# Side-chain replacements in a minibinder against the LOX-1 lectin domain

The surface covered by the binder lay along an exposed strand of the C-type lectin domain of human oxidized low-density lipoprotein receptor 1 (LOX-1). Beside this strand, a helix and neighbouring loops formed a patch rich in phenylalanine and bordered by serines and charged residues. The 66-residue minibinder paired its first strand with the target strand and laid a helix across the patch.

Target sequence: HGENCYLFSSGSFNWEKSQEKCLSLDAKLLKINSTADLDFIQQAISYSSFPFWMGLSRRNPSYPWLWEDGSPLMPHLFRVRGAVSQTYPSGTCAYIQRGAVYAENCILAAFSICQ

Starting binder: SKRKLILVFDEEQMQHDDARLFAMEMLGASDPAELKRKLEEQGIELESDKGRVYTVEDDGTFKLIQ

Predicted structure:
Amino acid sequence: HGENCYLFSSGSFNWEKSQEKCLSLDAKLLKINSTADLDFIQQAISYSSFPFWMGLSRRNPSYPWLWEDGSPLMPHLFRVRGAVSQTYPSGTCAYIQRGAVYAENCILAAFSICQ
Amino acid sequence: SKRKLILVFDEEQMQHDDARLFAMEMLGASDPAELKRKLEEQGIELESDKGRVYTVEDDGTFKLIQ
């Protein structure tokens, strides 16, 4: 699938397994590069109550949020909410739910968006 | 280019209610006929994890088309 295709997977998995699932579809977890990307995703999930993993994670609060490609989250793009002060052995990952982005333990299960 | 949305399911689950229910939640559809109409209106594709393409019948069953 092309770079403008967004795959919404019906399987619910922890972040690492979600990453592996995206890879099996020849994709990676969602990276949001612009407000237009964010607007599209927010509209696509507007009816859903589901949490969706994206490709954003960090080791602990003293580290920057990084996309899978190593690039940093641009601060003006969106604010990460939720468990932003917690340190987890498996790291902290970001999911989008009802238009907002939240931090959570990477071992919890959620649906996923691949790109 | 224009952004495209695809719903992807495990192929063995395509005949299960879970796939239909996930699609209905994503589109805000309250019944299978509404799901079919919204998928068609928005140009949203249903695919299996094996790359097969599906459509939705009025009764909510997924039908292979590729």
């Amino acid at each position: 699938h092309g770079e403008n295709c967004y795959l919404f997977s019906s399987g619910s998995f922890n972040w690492e397994k979600s990453q592996e699932k995206c890879l099996s579809l020849d994709a990676k977890l969602l990276k949001i590069n612009s407000t237009a990307d964010l607007d599209f995703i927010q509209q696509a999930i507007s009816y859903s109550s589901f949490p969706f993993w994206m490709g954003l994670s960090r080791r602990n609060p003293s580290y920057p949020w990084l996309w899978e490609d190593g690039s940093p989250l641009m601060p003006h793009l969106f604010r990460v909410r939720g468990a932003v002060s917690q340190t987890y052995p498996s790291g902290t990952c970001a999911y989008i739910q009802r238009g907002a982005v939240y931090a959570e333990n990477c071992i919890l299960a959620a649906f996923s968006i691949c790109q | 280019s224009k952004r495209k949305l695809i719903l992807v399911f495990d192929e063995e689950q395509m005949q299960h209610d879970d796939a239909r229910l996930f699609a209905m939640e994503m589109l805000g559809a309250s019944d299978p006929a509404e799901l079919k109409r919204k998928l068609e209106e928005q140009g949203i594709e249903l695919e299996s994890d094996k790359g097969r393409v599906y459509t939705v019948e009025d009764d909510g069953t997924f039908k292979l088309i590729q």

All structures and outcomes were computed rather than measured, each effect reflecting how a predicted interface was rated. Each mutant was built on and compared with the template, meaning the best design up to that point, and its replacements were carried forward only where stated.

## D10→P

Binder D10, in the loop after the first strand, formed a salt bridge with target K21. The model indicated that D10→P strengthened the interface, and this mutant became the template. The proline rested against target G11. The salt bridge was apparently dispensable, and an uncharged residue may have suited this loop better.

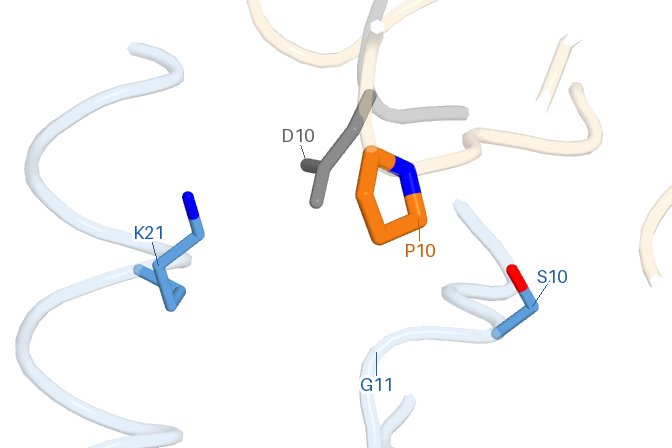
D10→P beside target S10, G11 and K21, with the old side chain in gray, the new one in orange and target residues in blue. These views use one predicted model apiece and draw its polar contacts as dashes; the description keeps to bonds found in a majority of the models.

## K2→P/L5→I

Binder K2, in the opening loop, grazed target N4, while L5, in the first strand, lay against target F8 and A44. Given K2→P/L5→I, the binder was predicted to bind better, and both replacements were kept. P2 still only grazed target N4, whereas I5 met target F8 and F40, and binder L7 gained contact with target F8. Branched isoleucine may have favored the strand, or proline may have steadied the loop, but their contributions were not separated.

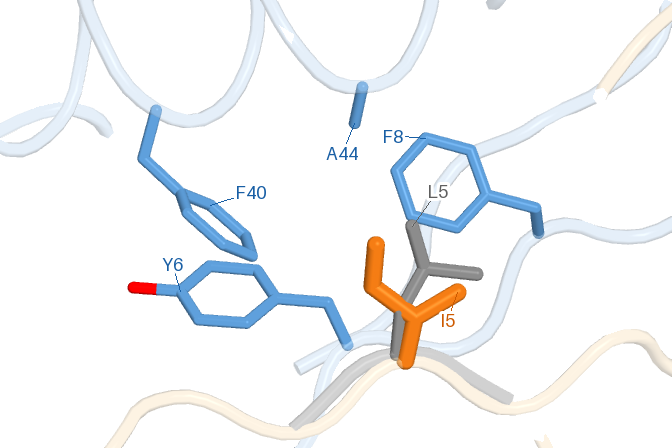
L5→I among target Y6, F8, F40 and A44.

## L7→V

Binder L7, in the first strand, leaned on target F8. Relative to the template, L7→V was predicted to be detrimental to binding. Valine scarcely reached that ring, and the binder helix lost contacts with target F52 and S48. The smaller side chain may have left too little bulk to support the surrounding packing.

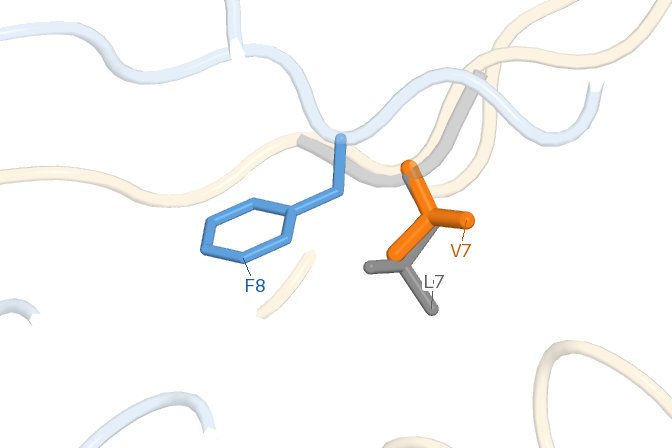
L7→V next to target F8.

## F22→R

Binder F22 projected from the helix toward target S9, S10, F50, F52 and F111. In the prediction, F22→R rendered the binder far less potent at binding. The mutant could not be placed reliably on the target, plausibly because a charged, flexible side chain was a poor substitute for a ring among phenylalanines.

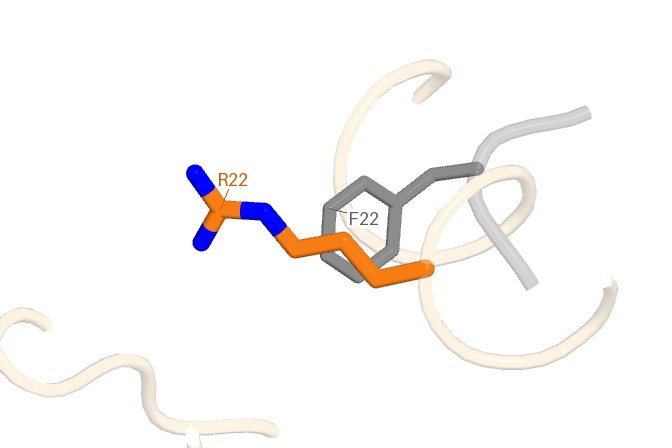
F22→R, with the old binder overlaid on the new pose and no target residue near enough to draw.

## I6→Y

Binder I6, in the paired strand, touched target H1 and L7 and made backbone hydrogen bonds with target Y6 and F8. According to the model, I6→Y left the interface about as strong as before. Tyrosine preserved these contacts and added target C5. Pairing through the main chain probably explained the tolerance of a larger residue.

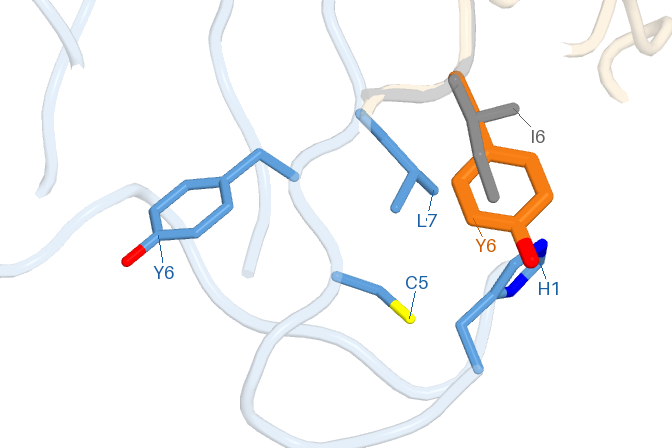
I6→Y with target H1, C5, Y6 and L7.

## S1→H/I6→V

The binder's terminal S1 hydrogen-bonded to target N4 through both backbone and side chain, and I6 lay against target H1 and L7. With S1→H/I6→V, the binder was expected to bind much as the template did. Histidine retained only the backbone bond, while valine exchanged target H1 for C5 and stayed paired. The preserved backbone bonds may have been sufficient.

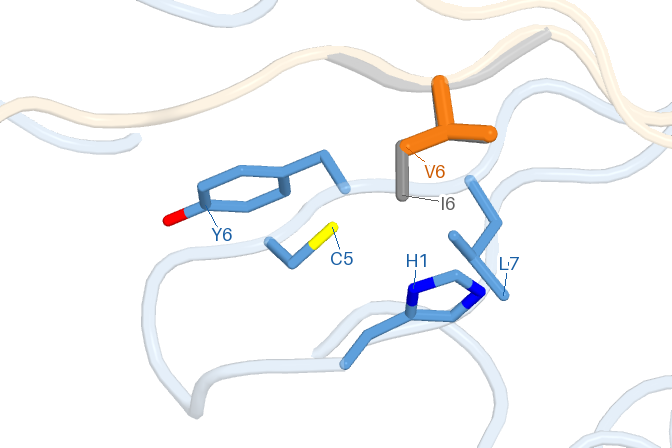
I6→V in the double mutant, with target H1, C5, Y6 and L7.

## L27→V

Binder L27, in the helix, made only glancing contact with target Y47. L27→V was computed to be roughly neutral for binding. Valine was equally peripheral, which suggested that this position offered little direct grip. Contacts gained elsewhere, including one between binder I5 and target A44, brought no evident advantage.

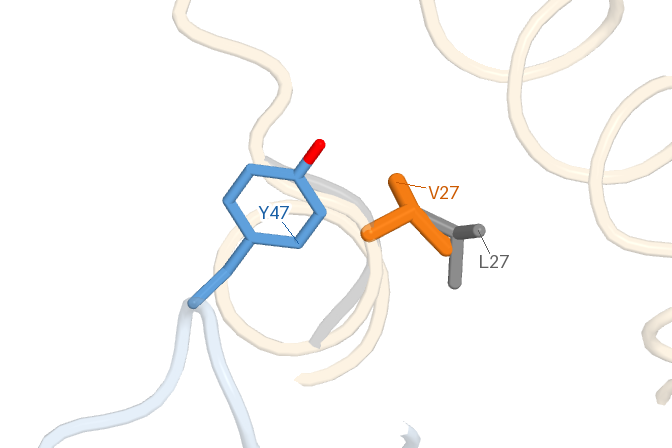
L27→V near target Y47.

## L7→I

L7→I placed an isomer of leucine at the strand position that rested on target F8. It left the binder neither more nor less potent in predicted binding. Isoleucine only brushed the ring, and binder D49 lost its salt bridge with target K21. Valine had also withdrawn from the ring yet fared worse, so side-chain volume may have mattered more than that contact.

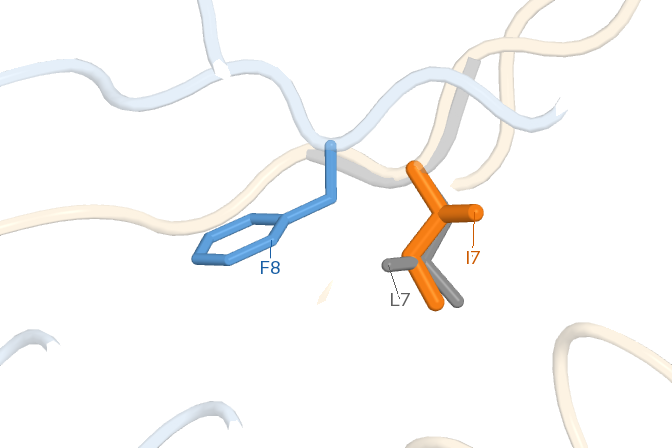
L7→I next to target F8.

## K4→L

Binder K4, early in the first strand, touched target C5 and paired its backbone with target N4 and Y6. The modelled strength of the interface was essentially unchanged by K4→L. Leucine reproduced those interactions, although binder S1 and E47 lost hydrogen bonds to target N4 and H1, respectively. The positive charge therefore seemed unnecessary.

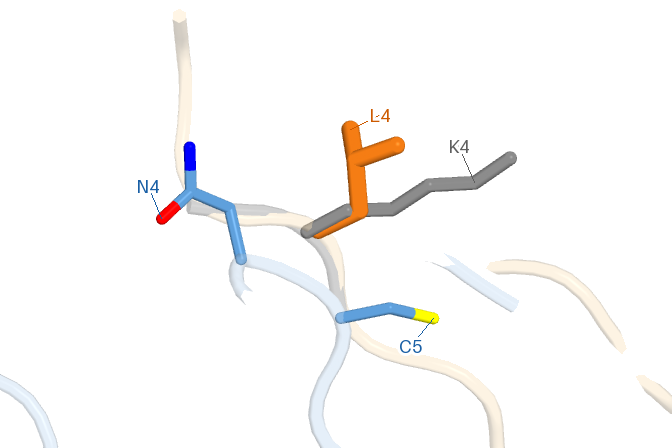
K4→L beside target N4 and C5.

## I6→R/L27→Y

In the template, strand residue I6 contacted target H1 and L7, and helix residue L27 skimmed target Y47. A binder given I6→R/L27→Y was expected to bind slightly worse. Arginine kept the pairing, reached target C5 and hydrogen-bonded to target H1, while tyrosine remained marginal. Binder S1, K4 and L7 each lost a contact, perhaps outweighing the gains, but the small cost could not be assigned to either replacement.

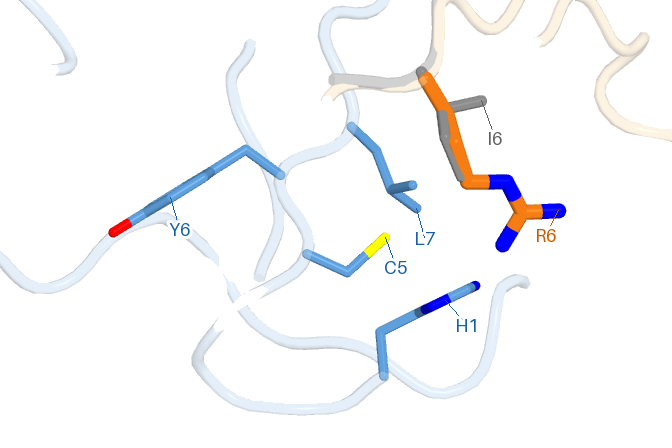
I6→R with target H1, C5, Y6 and L7.

## I6→V

I6→V, now made alone, shortened the binder side chain that met target H1 and L7. Against the template, it was predicted to be neutral for binding. Valine gave up both contacts but maintained the backbone bonds to target Y6 and F8, supporting the inference that this position worked mainly through its backbone.

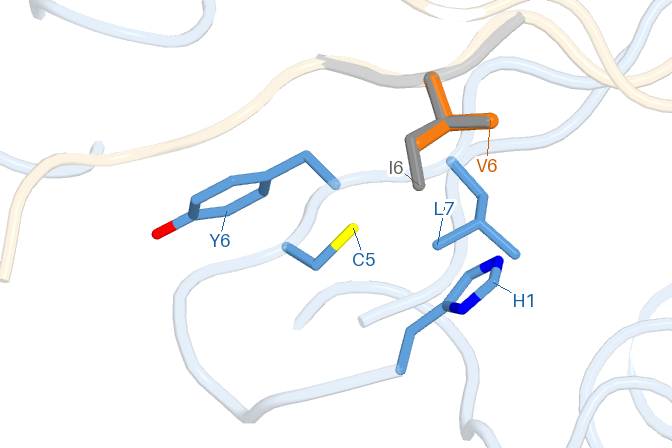
I6→V alone, with target H1, C5, Y6 and L7.

## F22→T

F22→T put a small polar residue in the binder helix, where the ring had met target F50, F52, F111 and nearby serines. This made the binder far less potent in computed binding. No dependable pose emerged from which to read contacts. Together with the arginine mutant, the result suggested that this site needed a large nonpolar side chain.

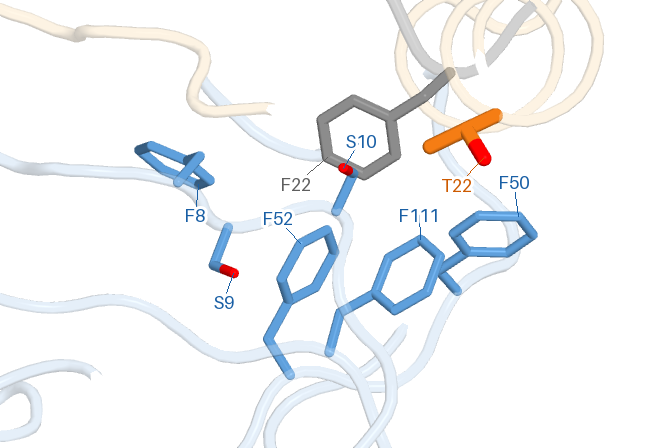
F22→T with target F8, S9, S10, F50, F52 and F111.

## Q15→S

Binder Q15, in the loop leading to the helix, had no persistent contact with the target. The model indicated that Q15→S slightly strengthened the interface, and it joined the template. Serine also lacked a steady partner, but binder P10 and M14 now met target S10, while binder L7 and F22 lost target F8 and F52, respectively. The loop may have settled differently, although the contacts did not clearly explain the gain.

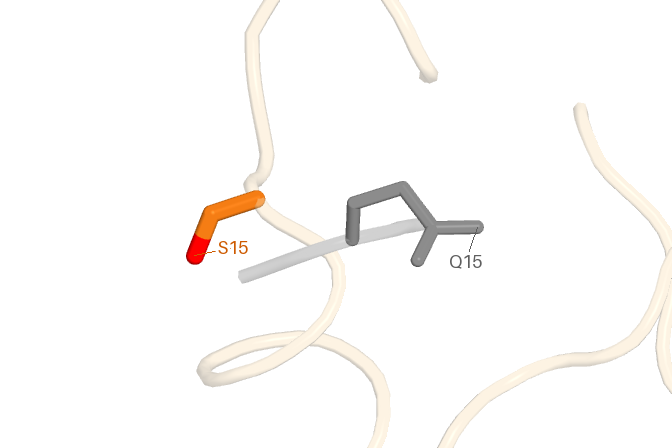
Q15→S, with the old binder overlaid on the new pose and no target residue near enough to draw.

## K4→F/L27→D

Binder K4 paired with target N4 and Y6 and touched target C5, whereas binder L27 barely reached target Y47. With K4→F/L27→D, the binder was predicted to bind far worse. Its position on the target became uncertain. A ring may have crowded the strand, or aspartate may have destabilized the helix and its nonpolar packing, but neither replacement was examined alone.

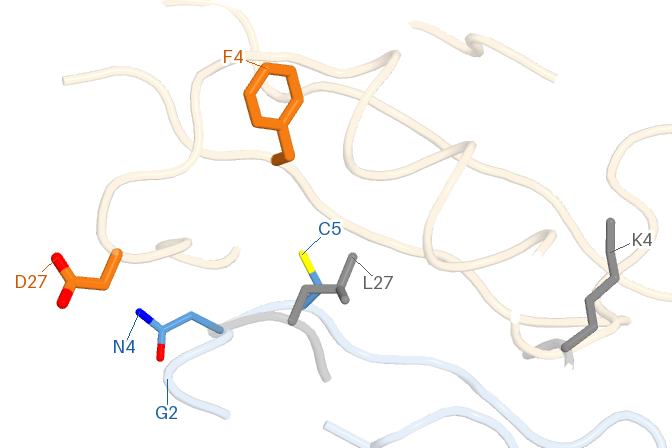
K4→F/L27→D with target G2, N4 and C5, the old binder overlaid on the new pose.

## E25→M

Binder E25, in the helix, lay against target S48 and F50 and hydrogen-bonded to the backbone and side chain of target S49. E25→M was modelled as neutral for binding relative to the template. Methionine retained only the contact with target F50. The lost bonds may have been worth little in competition with water, or nonpolar packing may have compensated.

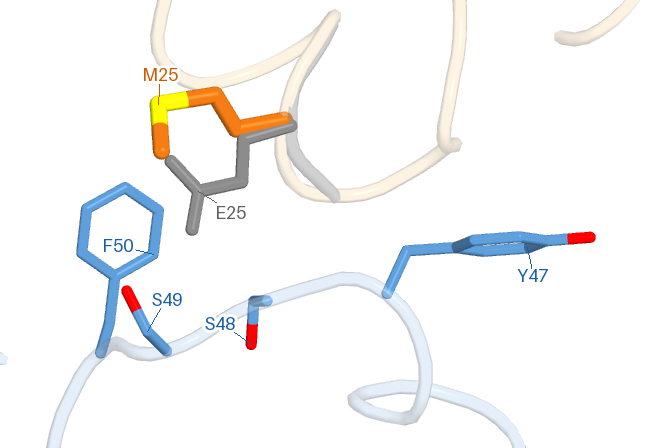
E25→M beside target Y47, S48, S49 and F50.

## M14→Y

Binder M14, in the loop before the helix, rested on target S10. M14→Y rendered the binder no more or less potent at binding in the prediction. Tyrosine kept the contact and added a hydrogen bond to that serine's backbone, which perhaps only repaid the cost of displacing water.

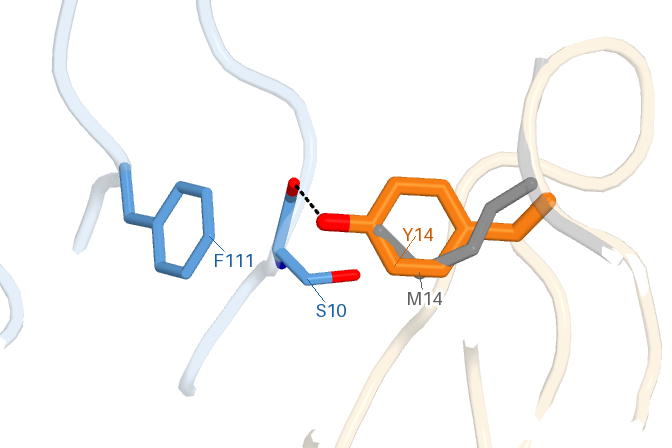
M14→Y near target S10 and F111.

## P10→N

The template's loop residue P10 sat against target S10 and G11. In the model, P10→N left the strength of the interface intact. Asparagine touched target G11 and bonded through its backbone to target S10. Binder Q13 gained contacts, while binder V8 lost a hydrogen bond and D49 its salt bridge. The earlier benefit at this position may thus have come from removing aspartate more than from adding proline.

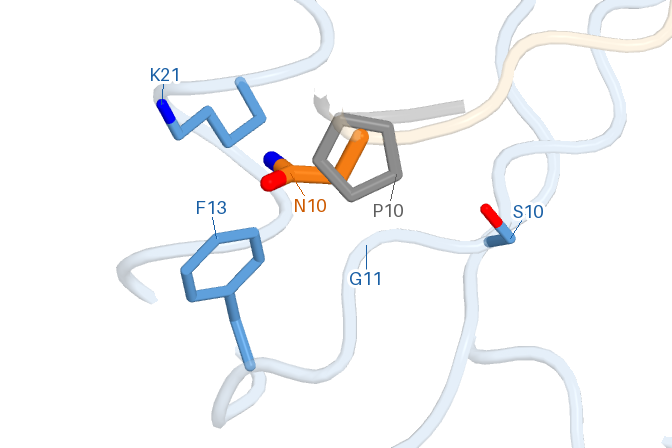
P10→N with target S10, G11, F13 and K21.

## M26→Y

Binder M26 extended from the helix among target F8, F50 and F52. Given M26→Y, the binder was expected to bind worse. Tyrosine kept target F8 but left the other rings for target A44 and I45, hydrogen-bonding to the alanine's backbone. Binder I6 and V8 also lost packing, suggesting that the rigid ring fitted less well than methionine and disturbed the paired strand.

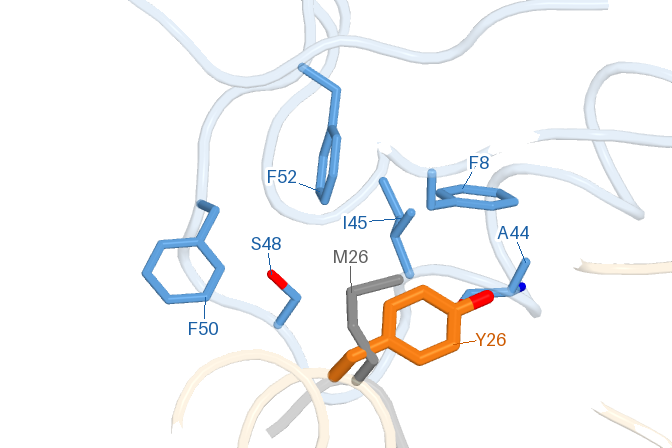
M26→Y among target F8, A44, I45, S48, F50 and F52.

## K2→P/L5→I/D10→P/Q15→S

The best design was the template carrying K2→P/L5→I/D10→P/Q15→S. Its interface was predicted with confidence and ranked far above that of the starting binder.

Final binder: SPRKIILVFPEEQMSHDDARLFAMEMLGASDPAELKRKLEEQGIELESDKGRVYTVEDDGTFKLIQ

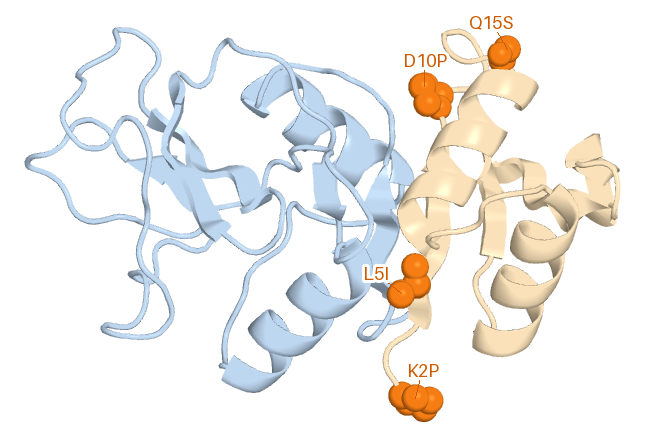
The final complex, with the target in pale blue, the binder in pale orange and side chains that differ from the start as orange spheres.

The predictions favored a binder that paired with the target strand and covered the adjacent aromatic patch. Binder positions 4, 6 and 8 supplied the backbone pairing, with lysine or leucine accepted at 4 and isoleucine, valine or tyrosine at 6. Isoleucine at 5, introduced together with proline at 2, reached target F8 and F40, and position 7 preferred leucine or isoleucine to valine. In the following loop, uncharged proline or asparagine suited position 10, and serine was slightly favored at 15. Binder R3 and D49 made flanking salt bridges with target D37 and K21, but neither was varied.

On the binder helix, the predictions favored phenylalanine at 22 and flexible, nonpolar methionine at 26, whereas position 25 accepted glutamate or methionine. Extra hydrogen bonds did not by themselves signal better predicted binding. The changes to avoid were a charged or small polar residue at 22, tyrosine at 26, valine at 7, aspartate at 10, the combination K4→F/L27→D and, more mildly, I6→R/L27→Y.